# Editing a nanobody against a Streptomyces SH3 domain-containing protein

Target, an SH3 domain-containing protein from Streptomyces: MTKRSRPAAAAGLALGAALSLLGTAGTAEAAPAGTNGHATTVQAHSNLRDAPRTNSRIWGTTTKVTEAGVECYTRGQRVTAGGYTTDVWYLGTVIDYDIGHIYNNVWMWGGNVNVGADPAPGIPAC

Starting nanobody: QVQLQESGGGLVQAGGSLRLSCAASGRTSSLNIMGWFRQAPGKEREFVAAVHLSFGTTYYADSVKGRFTISRDNAKNTVFLQMNSLKPEDTAVYYCAGLDPRITGPAGEDYLYWGKGTQVTVSS

Predicted structure:
Amino acid sequence: MTKRSRPAAAAGLALGAALSLLGTAGTAEAAPAGTNGHATTVQAHSNLRDAPRTNSRIWGTTTKVTEAGVECYTRGQRVTAGGYTTDVWYLGTVIDYDIGHIYNNVWMWGGNVNVGADPAPGIPAC
Amino acid sequence: QVQLQESGGGLVQAGGSLRLSCAASGRTSSLNIMGWFRQAPGKEREFVAAVHLSFGTTYYADSVKGRFTISRDNAKNTVFLQMNSLKPEDTAVYYCAGLDPRITGPAGEDYLYWGKGTQVTVSS
């Protein structure tokens, strides 16, 4: 099952400007090669959770496409949303710039994390 | 115990540049993220920029994107903030901050290690 790409807000500047070199009419910025895939974005309205399951505590919820640092992945609850299914979840860090909170060691469902595949190449299993 | 020491603050004209440094010492294995907050007189401390020390992921507040660059030298346990195109609104005390990798969930100010701050003043 092919993971769909989602547009990312390029204003994040996490790894510099990223360009889609695969030539579509709408341009999307992608993370630069050579970062080992740890720098990415998470979609707006994504829950940042304490476990890789939907019946887990929500630490916070993103309001916009947000830079995310991913450390590792695990296979957790299989979830289907927006026509995509994965059991891959990423552990990482997201910063809410408006309130200055650093969300550390939070779980993000793979369908909300803007990587090319689940699991992302170059990201180790936890 | 971790100590954070800022340097590089000073007075600069609008449009100018400054480079801040923050050196960490002590139990630096107790840090996975280092970054910068700032506080202008009469305002609350606000986030500026951060970098993950293992993975190099960078984060920037919207007000500084495109003007400020955070970088690191892990061999020296040091992070840098290159501040370009400075504006009077950037005038503040800049604080280095660090986060323990064991903190889970939202880490507000009480969960961070703090330096003593360095003054940046941007004159018009």

The site consists mostly of target strands. The binder's CDR2 lies against target His38, Ala39 and the stretch from Glu67 to Glu71, its framework meets target Lys64, Ile95 and Tyr97, and its CDR3 runs along target His101 to Asn105.

Both chains are numbered sequentially, without an antibody numbering scheme, and residues belong to the binder unless marked as the target's. All structures here are computed rather than measured, so every effect on binding is a prediction too.

## Ile33 to Leu, Ala50 to Trp and Thr58 to Val

Are these edits predicted to improve on the starting design? No, they are a step backward.

In CDR1, Ile33 rests against target Thr93, which leucine only grazes. In CDR2, Trp50 packs against target Ile95 and Ile102, where alanine hardly reaches, and position 58 has no lasting contact either way. The binder shifts and Tyr59 loses its hydrogen bond to the target Thr93 backbone, perhaps because tryptophan needs more room.

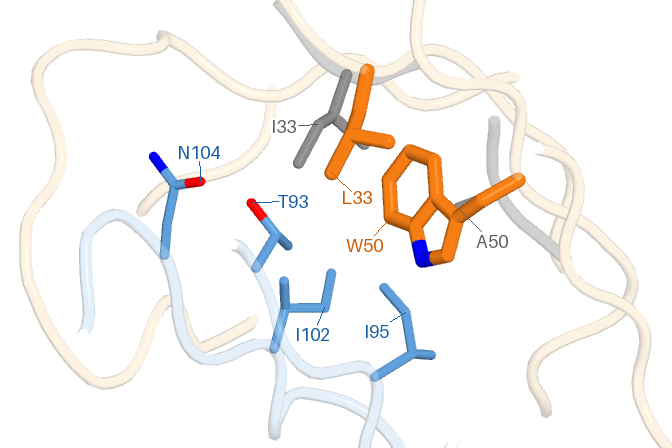
Ile33 to Leu and Ala50 to Trp, with old side chains gray, new ones orange, and target Thr93, Ile95, Ile102 and Asn104 blue. Each close-up shows one of several predicted models, with close polar atoms joined by dashes; the text counts only contacts that most of the models share.

## Ile33 to Met

Is Ile33 to Met bad news for binding? Yes, predicted binding suffers.

Methionine keeps the contact with target Thr93, but Leu99 comes away from target Ile102. The stiffer, branched isoleucine may support the surrounding packing better.

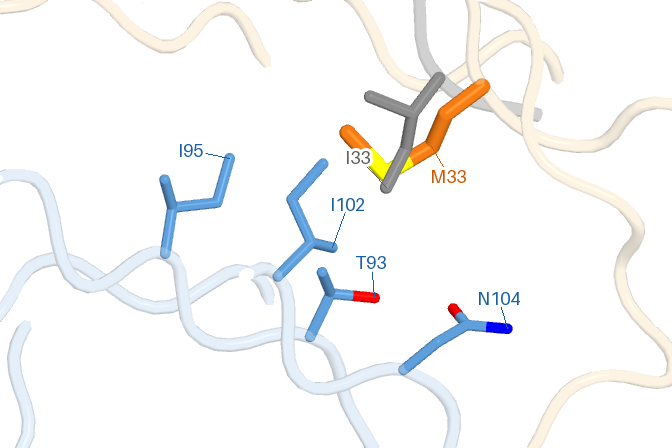
Ile33 to Met, with target Thr93, Ile95, Ile102 and Asn104.

## Ile103 to Thr, Pro106 to Ser and Gly108 to Leu

Do these CDR3 edits make the association less stable? Yes, it is predicted to be far less stable.

Originally, the Ile103 backbone hydrogen-bonds to target Asn104 and Asn105, Pro106 nestles against target Trp59, His101 and Tyr103, and Gly108 brushes target His101. The variant cannot be placed reliably. Small, polar serine may suit those aromatic rings poorly, though no edit is isolated.

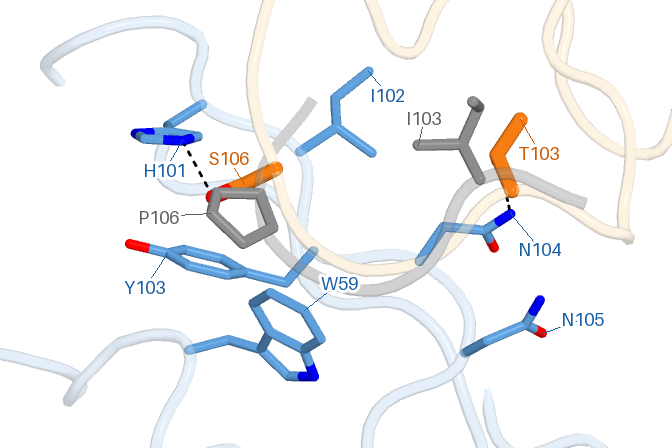
Pro106 to Ser and Ile103 to Thr, with target Trp59 and His101 through Asn105.

## Phe55 to Gly, Asp100 to Ser and Gly108 to Ser

How is predicted binding affected by these edits? Very negatively.

Phe55 in CDR2 lies against target His38 and Glu71, while Asp100 and Gly108 only skim the target. Removing the phenylalanine side chain is a plausible cost, but the variant's position is too uncertain to confirm this.

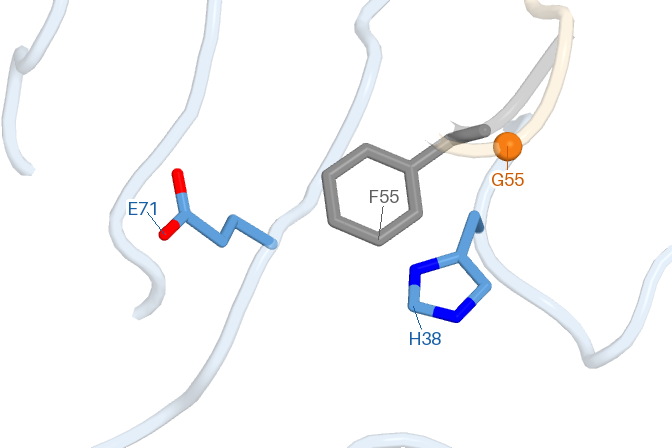
Phe55 to Gly, with the variant overlaid on the earlier design's pose beside target His38 and Glu71.

## Thr57 to Ser, Pro106 to Asn and Ala107 to Glu

Is this combination an upgrade? No, it is a large predicted downgrade.

Thr57 sits against target Ala39 and Gly69, and Pro106 against the target's aromatic patch. Ala107 touches target Ile102 and shares a backbone hydrogen bond with it. No dependable pose emerges after the edits, possibly because they bring polar and charged groups to largely nonpolar surfaces.

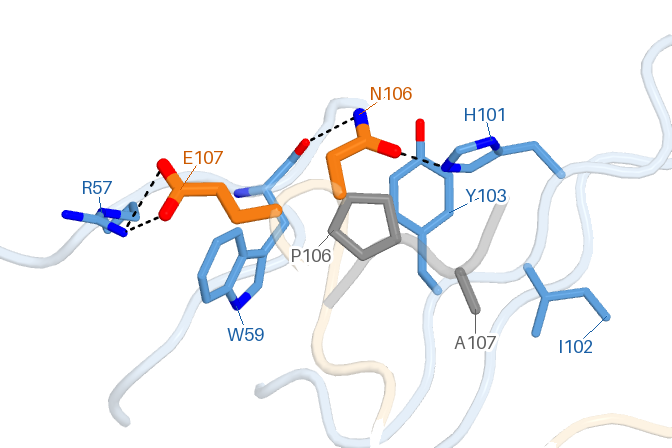
Pro106 to Asn and Ala107 to Glu, with target Arg57, Trp59, His101, Ile102 and Tyr103.

## Ile33 to Val, Leu99 to Phe and Pro101 to Leu

Is this variant predicted to improve on the best design so far? No, it is a long step backward.

Beforehand, Ile33 meets target Thr93, Leu99 meets target Ile102 and Asn104, and the Pro101 backbone hydrogen-bonds to target Asn104 and Asn105. The new contacts cannot be established. Adding bulk while removing proline's rigidity could distort CDR3.

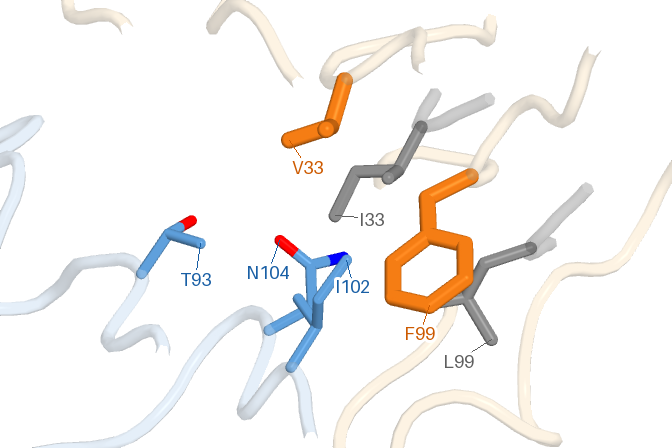
Leu99 to Phe and Ile33 to Val, with target Thr93, Ile102 and Asn104.

## Thr57 to Arg

Is Thr57 to Arg bad news? Yes, computed binding suffers.

Arginine keeps the contact with target Ala39, hydrogen-bonds to the backbone of target Thr40 and Ala68, and forms a salt bridge with target Glu67. However, packing against target Gly69 disappears, as does the bond from Tyr59 to target Thr93. The new polar contacts may not repay those losses.

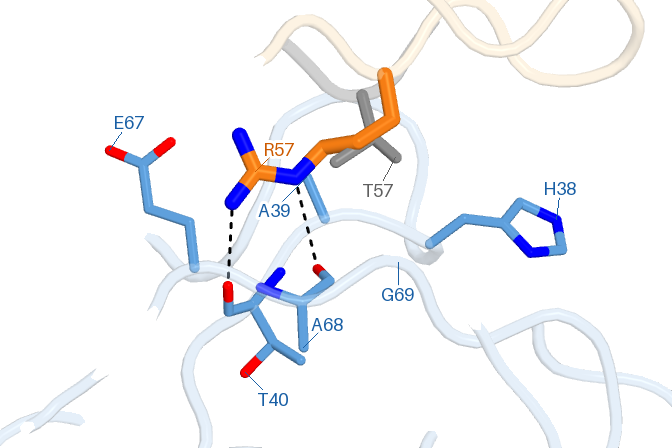
Thr57 to Arg, with target His38 through Thr40 and Glu67 through Gly69.

## Pro106 to Leu

Does Pro106 to Leu make the association less stable? No, the modelled association becomes more stable, and this variant replaces the starting design as the best so far.

Leucine stays against target His101 and Tyr103 but leaves target Trp59, as does Thr104. Leu99 also loses target Ile102, and Pro101 its bond to target Asn104. These losses do not explain the gain, although leucine may offer the remaining rings a better hydrophobic fit.

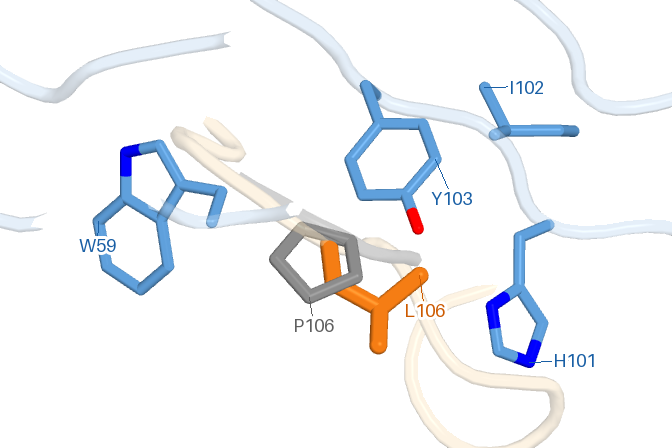
Pro106 to Leu, with target Trp59, His101, Ile102 and Tyr103.

## Asn32 to Arg

How does Asn32 to Arg affect predicted binding? Negatively, by a wide margin.

In the best design so far, this CDR1 asparagine only grazes target Asn104. Arginine forms a salt bridge with target Glu71, while Tyr59 loses its packing against target Thr93. As at position 57, the new charge pair may come at the expense of the existing fit.

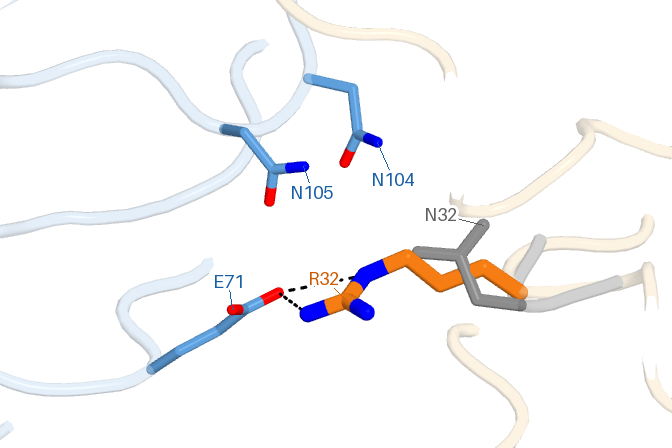
Asn32 to Arg, with target Glu71, Asn104 and Asn105.

## Gly105 to Ser

Is Gly105 to Ser an upgrade? No, the prediction is a severe downgrade.

Gly105 hydrogen-bonds to target Asn104, backbone to backbone. With serine, the binder has no convincing placement. This close pairing probably needs glycine's small size or its unusual range of backbone angles.

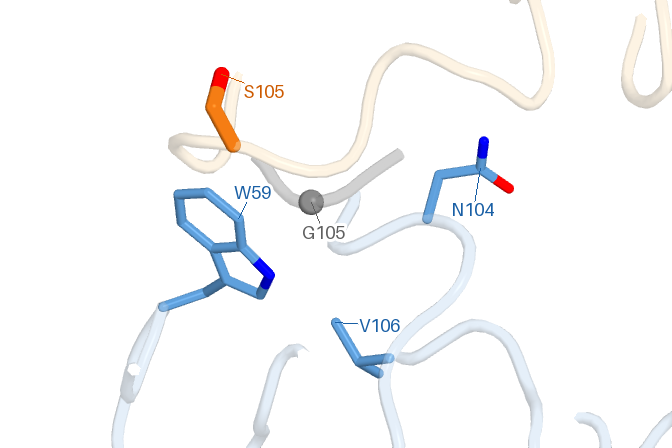
Gly105 to Ser, with target Trp59, Asn104 and Val106.

## Phe55 to Leu

Is Phe55 to Leu predicted to improve on the best design so far? Yes, it is an improvement, and it is carried forward with Leu106.

Both side chains lie against target His38 and Glu71, so the contacts leave the gain unexplained. Leucine may fit this surface more comfortably than a rigid ring.

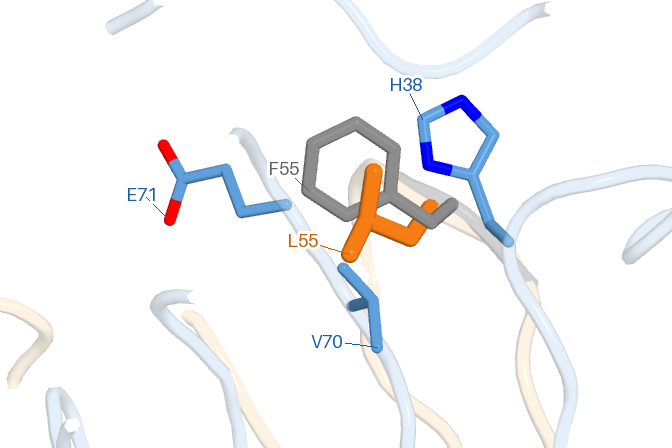
Phe55 to Leu, with target His38, Val70 and Glu71.

## Ile103 to Gly

Is Ile103 to Gly bad news for binding? Yes, binding is expected to suffer greatly.

The backbone keeps its hydrogen bond to target Asn104 but loses the one to target Asn105. Branched isoleucine restricts backbone motion, so it may hold CDR3 in a shape that glycine cannot maintain.

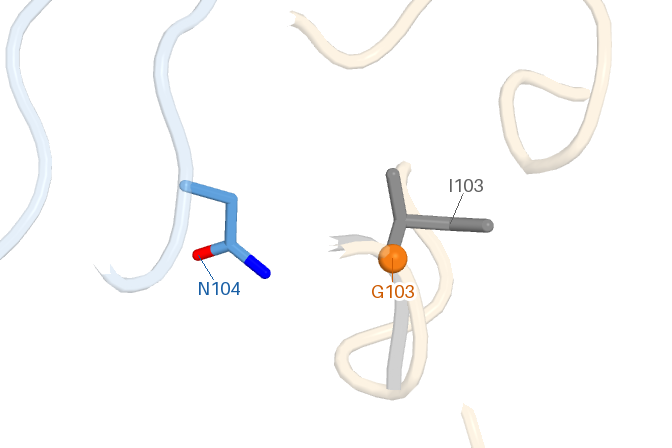
Ile103 to Gly, with target Asn104.

## Tyr59 to Trp

Does Tyr59 to Trp make the association less stable? No, predicted stability is about the same, and the best design so far stands.

Both rings contact target Glu67, Thr93 and Ile95. Tryptophan gives up target Tyr97 and trades hydrogen bonds to the target backbone at Gly69 and Thr93 for one at Glu67. Meanwhile, Leu55 reaches target Gly69 and Lys65 bonds to target Tyr97. Gains and losses appear to cancel.

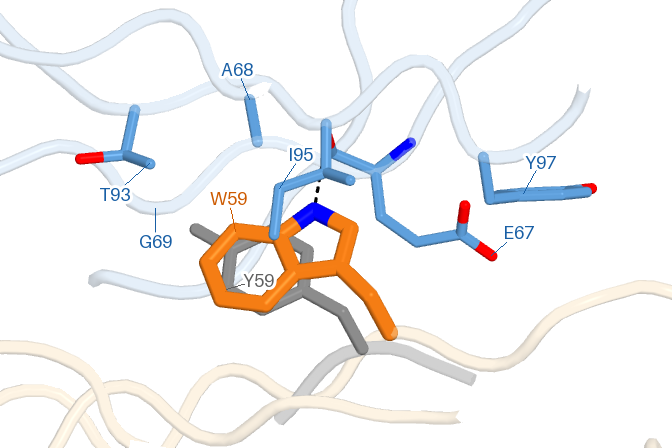
Tyr59 to Trp, with target Glu67 through Gly69, Thr93, Ile95 and Tyr97.

## Gly56 to Leu, Tyr59 to Trp and Gly108 to Leu

How is predicted binding affected by these edits together? Positively, and all three are kept.

Trp59 makes the same exchange as before. The glycines lightly touch target Thr35 and His101, respectively, whereas neither leucine holds a lasting contact. Elsewhere, Asn32 hydrogen-bonds to target Asn104, Asp62 bonds to target Tyr97, and Leu55 reaches target Gly69. Since tryptophan alone is neutral, one or both leucines probably contribute, perhaps by stiffening their loops.

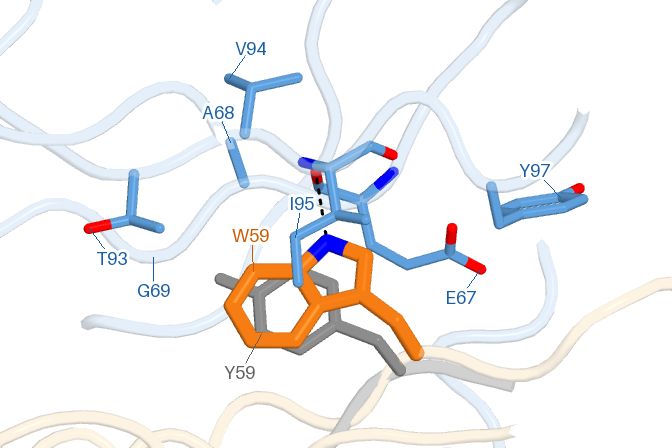
Tyr59 to Trp, with target Glu67 through Gly69, Thr93 through Ile95, and Tyr97.

## Leu55 to Tyr, Gly105 to Met and Leu106 to Gly

Are these edits an upgrade? No, they are a steep predicted downgrade.

Tyr55 retains target His38 and Glu71 but loses target Gly69 and Val70. Met105 leans on target Trp59 and Tyr103 instead of pairing with the target Asn104 backbone, and Gly106 surrenders leucine's packing against target His101 and Tyr103. The binder shifts: Leu56 meets target Ala33, Asp62 leaves target Tyr97, and Ile103 loses its bond to target Asn105. Disturbed CDR3 pairing is a likely contributor, though the edits cannot be separated.

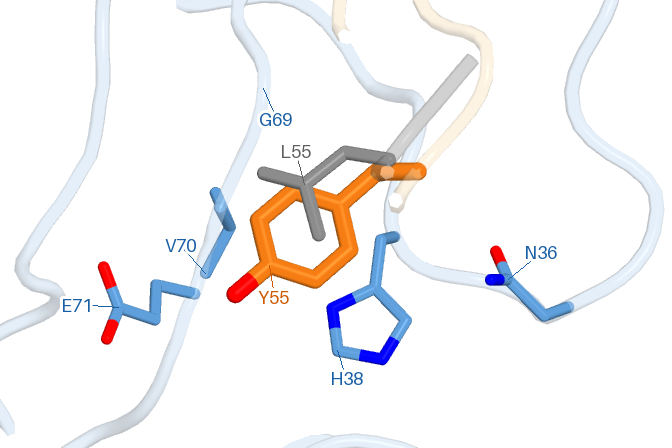
Leu55 to Tyr, with target Asn36, His38 and Gly69 through Glu71.

## The best design overall

The best design carries Phe55 to Leu, Gly56 to Leu, Tyr59 to Trp, Pro106 to Leu and Gly108 to Leu. It is predicted to be far better than the start, with a confidently modelled interface.

Final sequence: QVQLQESGGGLVQAGGSLRLSCAASGRTSSLNIMGWFRQAPGKEREFVAAVHLSLLTTWYADSVKGRFTISRDNAKNTVFLQMNSLKPEDTAVYYCAGLDPRITGLALEDYLYWGKGTQVTVSS

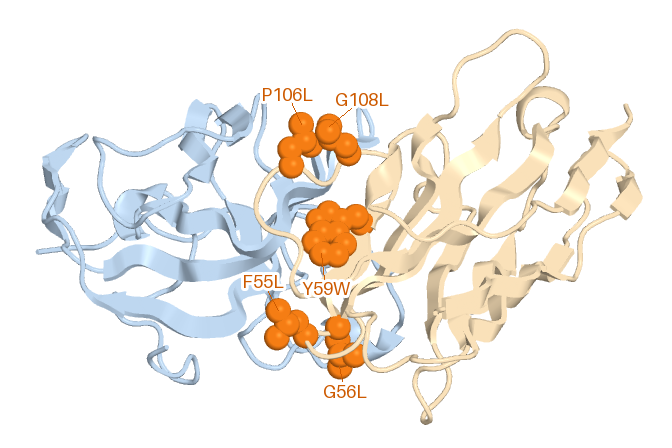
The final complex, with the target pale blue, the binder pale orange and side chains that differ from the start as orange spheres.

## What this target wants

The predictions favor a CDR3 whose backbone, at positions 101, 103, 105 and 107, hydrogen-bonds along target Ile102, Asn104 and Asn105. They support keeping branched Ile103 and tiny Gly105, with hydrophobic Leu106 against target His101 and Tyr103.

Elsewhere, they prefer leucine to an aromatic ring at 55, compact threonine at 57 and isoleucine at 33. Either tyrosine or tryptophan serves at 59, with tryptophan faring best alongside Leu56 and Leu108. Framework Phe47, Asp62 and Lys65 complete the modelled interface around target Tyr97, though no trial varies them.

The predictions disfavor arginine at 32 or 57 despite the added salt bridges. More tentatively, because the evidence comes from combined edits, they also disfavor extra bulk at 50 or 99 and polar side chains at 106 or 107.